# Mutating an antibody against a LAGLIDADG homing endonuclease

Our target is a LAGLIDADG homing endonuclease from Bacillaceae, or possibly one domain of it: MNQTHEQVINKTDLHFFRYCQDLYGINRGVYNTIEQWFYNKDILNIVDRRKYILCFLEFVYGNEKGDGKFGKEGLVNKLKRFWERLDTQME

Our starting binder is this antibody Fv: VH: QVQLKESGPGLVAPSQSLSITCTVSGFSLTKYEVNWIRQPPGKGLEWLGMIRLSGLESYNSALKSRLSITKDNSKSQVFLKMNSLQTDDTARYYCARVQRNKSDNSYIDYWGQGTLVTVSA VL: DIQMTQTTSSLSASLGDRVTISCRASHDISNYLNWYQQKPDGTLKLLIYYASNLYSGVPSRFSGSGSGTDYSLTISNLEQEDVATYFCQQDKKLPLTFGGGTKLEIK

Predicted complex (target, then binder):
């Protein structure tokens, strides 16, 4: 059954990870790095952090499935660019 | 075929609230986000904000305290609410679909026709 | 916020001419720049995305160029249907911001 971003942010950690893996191709190590990165940005609520994770993956892969890769720029630099673009006044 | 259509009140008194509904067809709000943009008569375009697929919202900081964007995916509708209207909020209000691609860029690929809102005593 | 400036607010040219519309950003926008056309009836359409990519279905007489803070839209072989106002819009950073527009008329 096809699920949506809004449905999966409230599911278990395993379910959410599998959704991201199926749609964007990321493995557990990549997922953990992304999740920790937003935690370190003081996004402490798990549901809010999942919203940011999905927004980041949409930034990288657009409206399409991903291949788990981040090009020559790499994951951390993509995260930094995403953060720089984001309107921090969304609270 | 992709279409967006705004529906608003036309005329609103100062200090009142504005509510506009964007009804979309030809695509799913679970797959594409919609932005709100306005254009005062004879002037340029101003981005108001968006609600993302995950429900995460962004607003133009100049207007953030007065704006609320929500959606109902099952009804294919996006809603704009703006409080405390003044005469300089008179504009044509557009909803527009965003296409994101794998090269980290995005753009508006489809615009609604816009709905004129006049704020007058 | 990143301010977008189109210093030419209106422009008049003849059929068949080549025109260039300029757009300047207050900060580097790294080619995250889109161009839109607004017809006199208010209808808006995308022309160019990511500074230089032609959107599907847009005639090849439209082209975009530039980098950093300075960008241009070029229209070659002007046609009557090109009567419109042209807006640049930066996609680098929220809030998204637009240039003031350049109104093109044909004599």
């Amino acid at each position: 059954m096809n699920q949506t971003h809004e449905q999966v942010i409230n599911k278990t950690d395993l379910h959410f990870f599998r959704y991201c893996q199926d749609l964007y191709g990321i493995n557990r190590g990549v997922y953990n790095t992304i999740e920790q990165w937003f935690y370190n940005k003081d996004i402490l609520n798990i549901v809010d952090r999942r919203k940011y994770i999905l927004c980041f993956l949409e930034f990288v892969y657009g409206n399409e499935k991903g291949d788990g890769k981040f090009g020559k720029e790499g994951l951390v630099n993509k995260l930094k660019r995403f953060w720089e673009r984001l309107d921090t006044q969304m609270e | 075929q992709v279409q967006l259509k705004e529906s608003g009140p036309g005329l609103v008194a100062p200090s009142q609230s504005l509510s506009i509904t964007c009804t979309v067809s030809g695509f799913s709000l679970t797959k594409y986000e919609v932005n709100w943009i306005r254009q005062p008569p004879g002037k340029g375009l101003e981005w108001l904000g968006m609600i993302r697929l995950s429900g995460l919202e962004s607003y133009n900081s100049a207007l953030k305290s007065r704006l609320s964007i929500t959606k109902d995916n099952s009804k294919s509708q996006v809603f704009l609410k703006m409080n405390s209207l003044q005469t300089d909020d008179t504009a044509r209000y557009y909803c527009a679909r965003v296409q994101r691609n794998k090269s980290d860029n995005s753009y508006i690929d489809y615009w609604g026709q816009g709905t004129l809102v006049t704020v007058s005593a | 916020d990143i301010q977008m400036t189109q210093t030419t607010s209106s422009l008049s040219a003849s059929l068949g001419d080549r025109v260039t519309i300029s757009c300047r950003a207050s900060h580097d926008i790294s080619n995250y720049l889109n161009w839109y056309q607004q017809k006199p009836d208010g209808t808006l359409k995308l022309l160019i995305y990511y500074a230089s990519n032609l959107y599907s279905g847009v005639p090849s007489r439209f082209s975009g160029s530039g980098s950093g803070t300075d960008y241009s839209l070029t229209i070659s072989n002007l046609e009557q249907e090109d009567v419109a106002t042209y807006f640049c819009q930066q996609d680098k950073k929220l809030p998204l911001t637009f240039g003031g527009g350049t109104k093109l008329e044909i004599k």

Let's look at the site, numbering each chain sequentially. Heavy-chain CDR-H2 lies against the target helices carrying His5 and Lys51 through Glu58. CDR-H3 reaches target Phe59, Asn63 and Arg81, while light-chain CDR-L3 gathers around target Arg85.

Every structure and outcome here is computed, not measured. We compare each design with the baseline, meaning the best design so far.

## Histidine in place of heavy-chain Tyr59

When histidine is introduced here, the predicted complex is weaker. Tyrosine only grazes target Asp87, and histidine only grazes target Gln89, so the contacts don't explain the loss. We keep tyrosine.

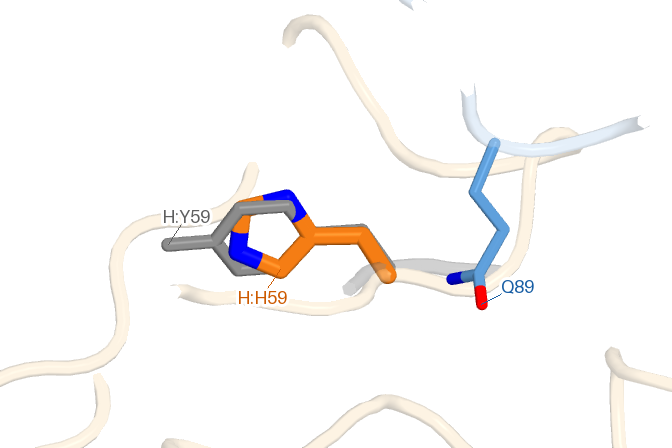
Histidine (orange) in place of heavy-chain Tyr59 (gray), with target Gln89 (blue). The close-ups each come from a single predicted structure, whose polar contacts are dashed; the text follows the consensus of the predictions, so the two can differ.

## Threonine in place of heavy-chain Ser106

Per the model, threonine moves binding downward. Serine just brushes target Arg85, whereas threonine hydrogen-bonds to it. But heavy-chain Gln99 loses its hydrogen bond to target Asn63, which may outweigh the gain. Serine stays.

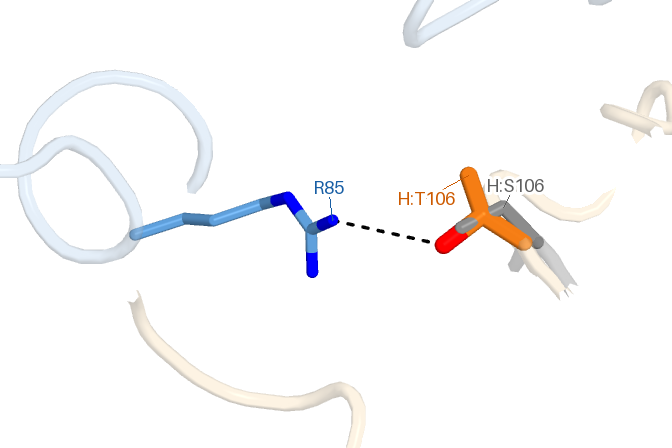
Threonine in place of heavy-chain Ser106, with target Arg85.

## Tyrosine in place of heavy-chain Leu56

The bottom line on this tyrosine is far poorer predicted binding. Leucine rests against target Tyr52 and Cys55. The mutant cannot be placed reliably, so crowding by the ring is only a guess. We keep leucine.

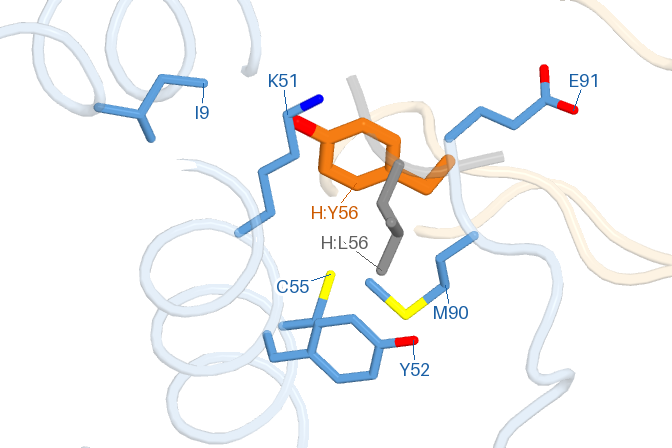
Tyrosine in place of heavy-chain Leu56, with target Lys51, Tyr52 and Cys55.

## Isoleucine in place of heavy-chain Leu56

Benchmarked against the baseline, the isoleucine design ranks lower for predicted binding. On the target, it holds Tyr52 but trades Cys55 for Lys51. These side chains are hydrophobic isomers, so shape seems to matter. Leucine remains.

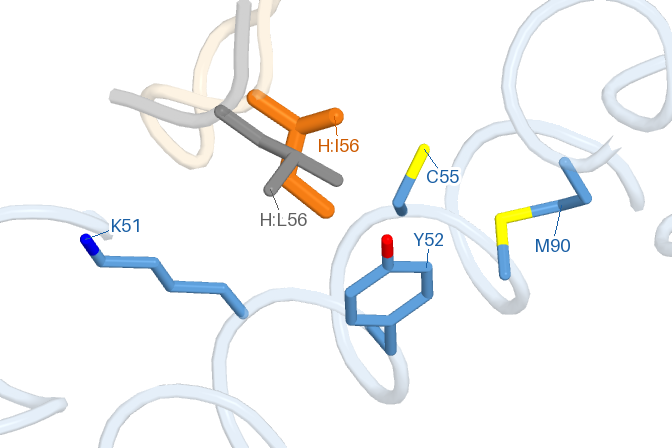
Isoleucine in place of heavy-chain Leu56, with target Lys51, Tyr52 and Cys55.

## Tyrosine in place of heavy-chain Gly55

When tyrosine goes in, the modelled complex is weaker. Glycine hardly reaches target Glu6, while tyrosine leans on it and makes a hydrogen bond. However, heavy-chain Lys71 loses its salt bridge to that glutamate, apparently a poor exchange. Glycine stays.

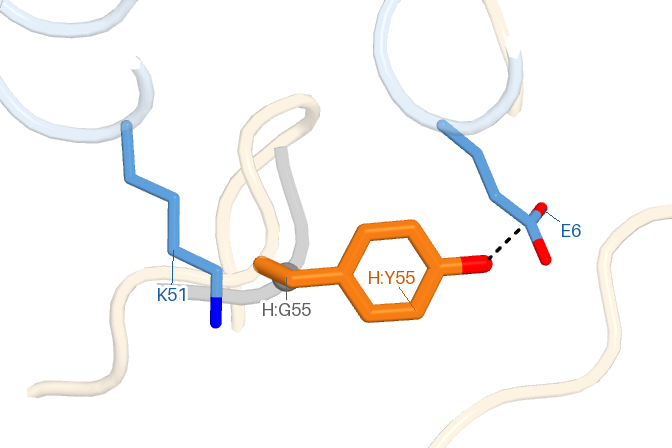
Tyrosine in place of heavy-chain Gly55, with target Glu6 and Lys51.

## Histidine in place of heavy-chain Ser54

Per the model, histidine sends binding sharply downward. Serine sits against target Lys51 and Leu54. A ring may not fit there, though we have no trustworthy mutant structure to check. We keep serine.

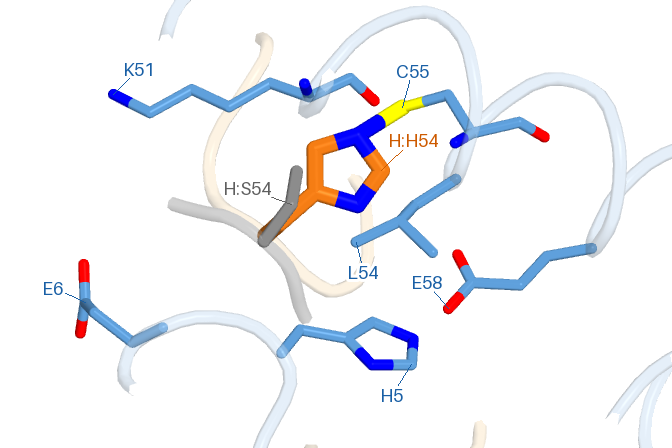
Histidine in place of heavy-chain Ser54, with target His5, Lys51 and Leu54.

## Methionine in place of heavy-chain Arg52, tyrosine in place of light-chain Leu94

The bottom line on this pair is improved predicted binding. Methionine keeps arginine's contact with target Cys55 without its charge. Tyrosine preserves leucine's backbone hydrogen bond with target Arg85 and contact with target Asp87, and adds packing against Arg85. Either could help, and we cannot separate them. Both enter the baseline.

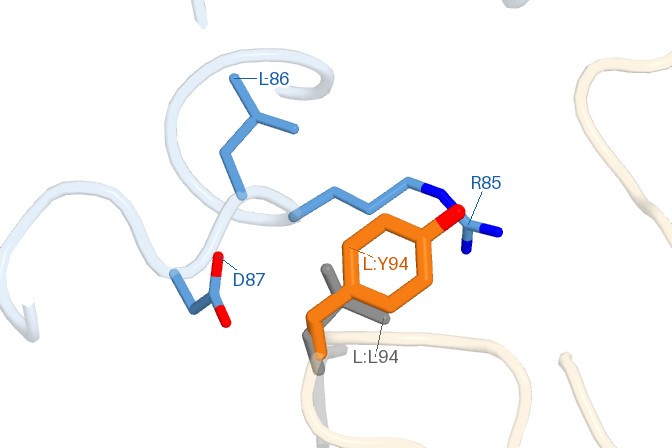
Tyrosine in place of light-chain Leu94, with target Arg85, Leu86 and Asp87.

## Proline in place of heavy-chain Leu56

Against the new baseline, the proline design ranks far lower for predicted binding. Leucine now spans target Lys51, Tyr52 and Cys55, but proline reaches only Cys55. Despite some new packing elsewhere, heavy-chain Ser54 loses its hydrogen bond to target Lys51, and the salt bridge to target Glu6 goes too. Proline's constrained backbone may distort the loop. Leucine stays.

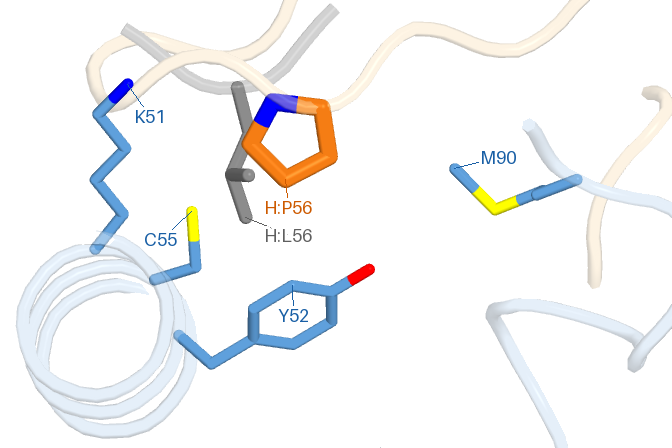
Proline in place of heavy-chain Leu56, with target Lys51, Tyr52 and Cys55.

## Arginine in place of heavy-chain Asp104

When arginine is introduced, the predicted complex is weaker. Aspartate lies against target Phe59 and forms salt bridges with target Lys78 and Arg81. Arginine merely skims Phe59, plausibly repelled by those positive neighbours. A new hydrogen bond from light-chain Lys93 to target Glu84 does not compensate, and the baseline stands.

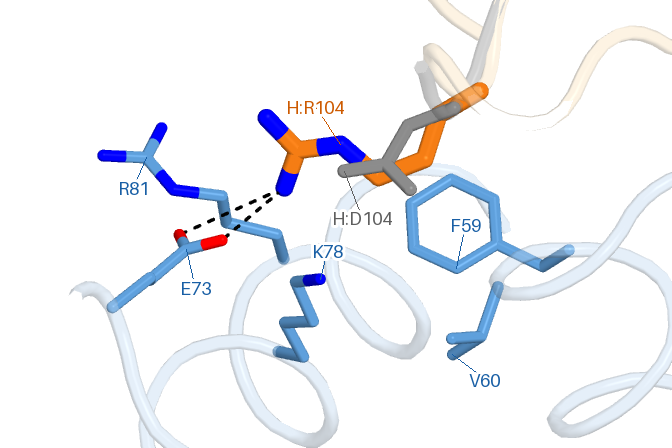
Arginine in place of heavy-chain Asp104, with target Phe59, Lys78 and Arg81.

## Valine in place of heavy-chain Leu53, glutamine in place of heavy-chain Leu56

Per the model, these mutations move binding steeply downward. Leu53 normally meets target His5 and Glu58, and Leu56 covers the patch around target Tyr52. Shortening one and making the other polar could erode that packing, but the mutant's placement is uncertain and neither mutation is tested alone. Both leucines stay.

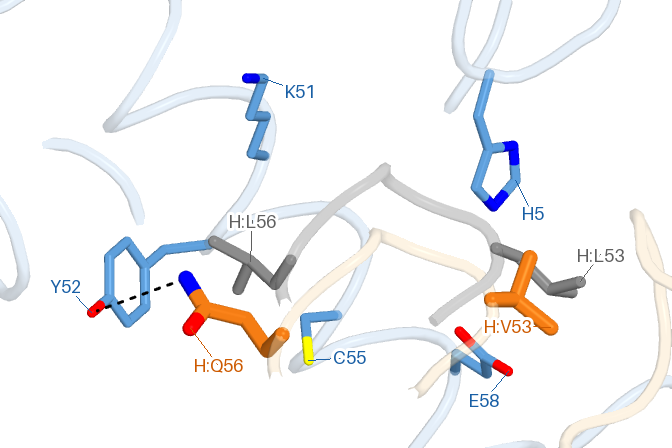
Valine and glutamine in place of heavy-chain Leu53 and Leu56, with target His5, Tyr52, Cys55 and Glu58.

## Glycine in place of heavy-chain Ser103

For glycine, the bottom line is better predicted binding. Serine has no consistent target contact, while glycine makes a backbone-to-backbone hydrogen bond with target Val60. Its flexibility may let the loop settle there, although heavy-chain Asp104 loses its packing against target Arg81. We carry glycine forward.

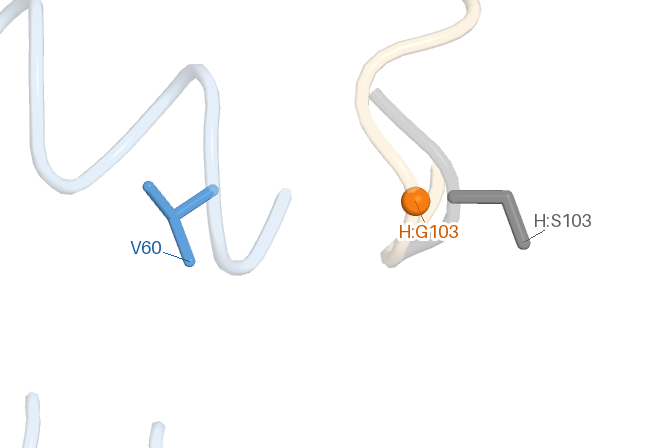
Glycine in place of heavy-chain Ser103, with target Val60.

## Tryptophan in place of heavy-chain Ser54

Compared with the baseline, the tryptophan design ranks far lower for predicted binding. It touches target His5, Lys51, Leu54 and Cys55, but gives up serine's hydrogen bond to the Lys51 backbone. Notice the neighbours: heavy-chain Leu53, Leu56 and Lys71 lose target His5, Lys51 and Glu6, respectively. As with histidine, bulk is the likely problem. Serine stays.

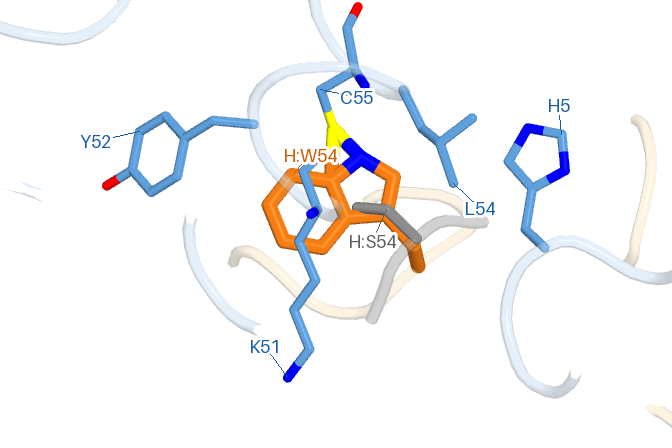
Tryptophan in place of heavy-chain Ser54, with target His5, Lys51, Leu54 and Cys55.

## Threonine in place of heavy-chain Asp104

When threonine goes in, the modelled complex is tighter. It stays against target Phe59 and replaces the salt bridge to target Arg81 with a hydrogen bond. Elsewhere, heavy-chain Ser54 gains contact with target Leu54, and light-chain Lys93 hydrogen-bonds to the target backbone at Glu84 and Leu86. A small, neutral polar group may satisfy Arg81 while shedding water more cheaply than aspartate. Threonine joins the baseline.

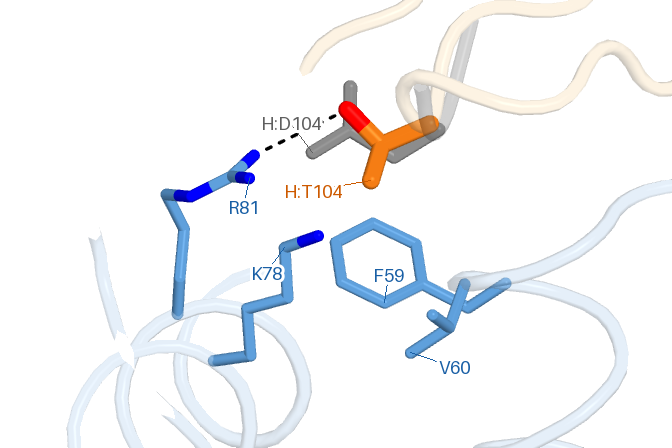
Threonine in place of heavy-chain Asp104, with target Phe59 and Arg81.

## Methionine in place of heavy-chain Lys102, tyrosine in place of heavy-chain Thr104

The bottom line here is much poorer predicted binding. Methionine, like lysine, touches target Tyr61. Tyrosine spreads over target Phe59, Val60, Lys78 and Arg81, hydrogen-bonding to Glu73 and Lys78 instead of Arg81. Meanwhile, contact with target Leu54 and light-chain Lys92's hydrogen bond to target Arg85 disappear, and heavy-chain Glu57 nears the like-charged target Glu91. The pair may strain the wider interface, but we cannot blame either alone. We keep neither.

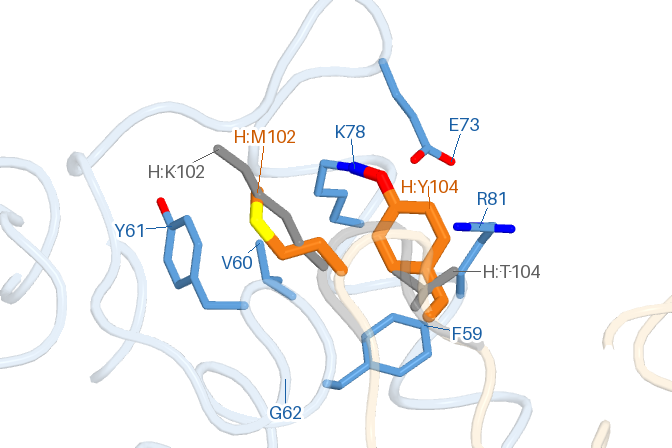
Methionine and tyrosine in place of heavy-chain Lys102 and Thr104, with target Phe59, Tyr61, Lys78 and Arg81.

## Aspartate in place of heavy-chain Arg100

Per the model, binding falls sharply with aspartate. Arginine sits near the like-charged target Arg85, but it also contacts target Gly62 and hydrogen-bonds through its backbone to target Asn63. Aspartate meets target Phe59 instead, and the antibody shifts, gaining contacts at target Phe59 and Arg81 while losing them at Thr4 and His5. Arginine seems to help position the binder, and it stays.

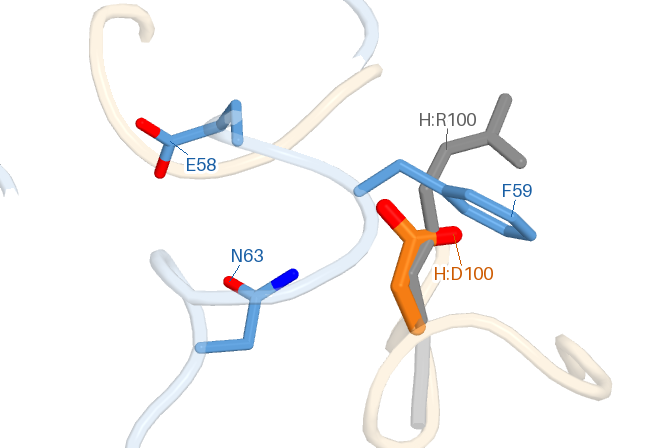
Aspartate in place of heavy-chain Arg100, with the old binder laid onto the new pose beside target Glu58, Phe59 and Asn63.

## Phenylalanine in place of heavy-chain Leu53, methionine in place of light-chain Tyr94

Benchmarked against the baseline, this design ranks far lower for predicted binding. Leucine fits against target His5 and Glu58, while tyrosine hydrogen-bonds to target Arg85 and lies against it and Met90. No dependable arrangement emerges for the mutant, so the contacts cannot tell us which mutation hurts. Neither is kept.

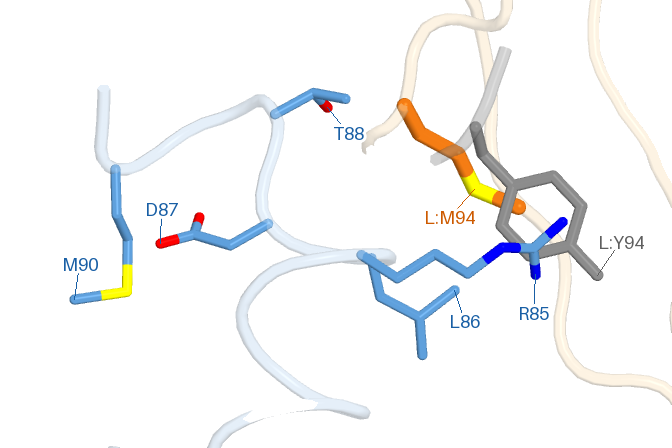
Methionine in place of light-chain Tyr94, with target Arg85, Asp87 and Met90.

## The resulting antibody

Our best design carries heavy-chain Met52, Gly103 and Thr104 with light-chain Tyr94. Its predicted binding is far better than the starting antibody's, and its interface is modelled with confidence.

Here is its sequence: VH: QVQLKESGPGLVAPSQSLSITCTVSGFSLTKYEVNWIRQPPGKGLEWLGMIMLSGLESYNSALKSRLSITKDNSKSQVFLKMNSLQTDDTARYYCARVQRNKGTNSYIDYWGQGTLVTVSA VL: DIQMTQTTSSLSASLGDRVTISCRASHDISNYLNWYQQKPDGTLKLLIYYASNLYSGVPSRFSGSGSGTDYSLTISNLEQEDVATYFCQQDKKYPLTFGGGTKLEIK

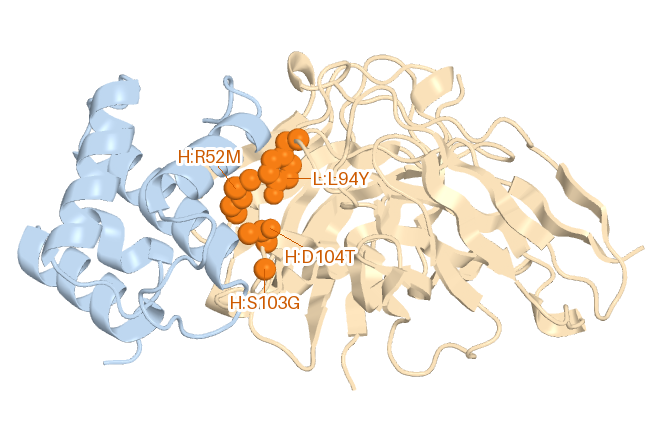
The whole final complex, with the target pale blue, the binder pale orange and the changed side chains as orange spheres.

## What this target wants

So what do the predictions favor? Along the target helix around Cys55, they favor closely fitted heavy-chain side chains: leucines at 53 and 56, with small Ser54 and Gly55 between them. Heavy-chain Lys71 should keep its salt bridge to target Glu6.

In heavy-chain CDR-H3, they favor Arg100 by target Asn63 and a small, neutral hydrogen-bonding residue at 104, facing target Phe59 and Arg81. They also favor glycine at 103, although its bond to target Val60 is not among the final contacts. Around target Arg85, they favor acidic light-chain Asp91 and aromatic light-chain Tyr94, whose benefit we see only together with hydrophobic heavy-chain Met52.

On the heavy chain, the predictions argue against rings at 54 through 56, arginine at 104 and aspartate at 100. Above all, be wary of a bigger side chain that gains contacts while its neighbours lose theirs.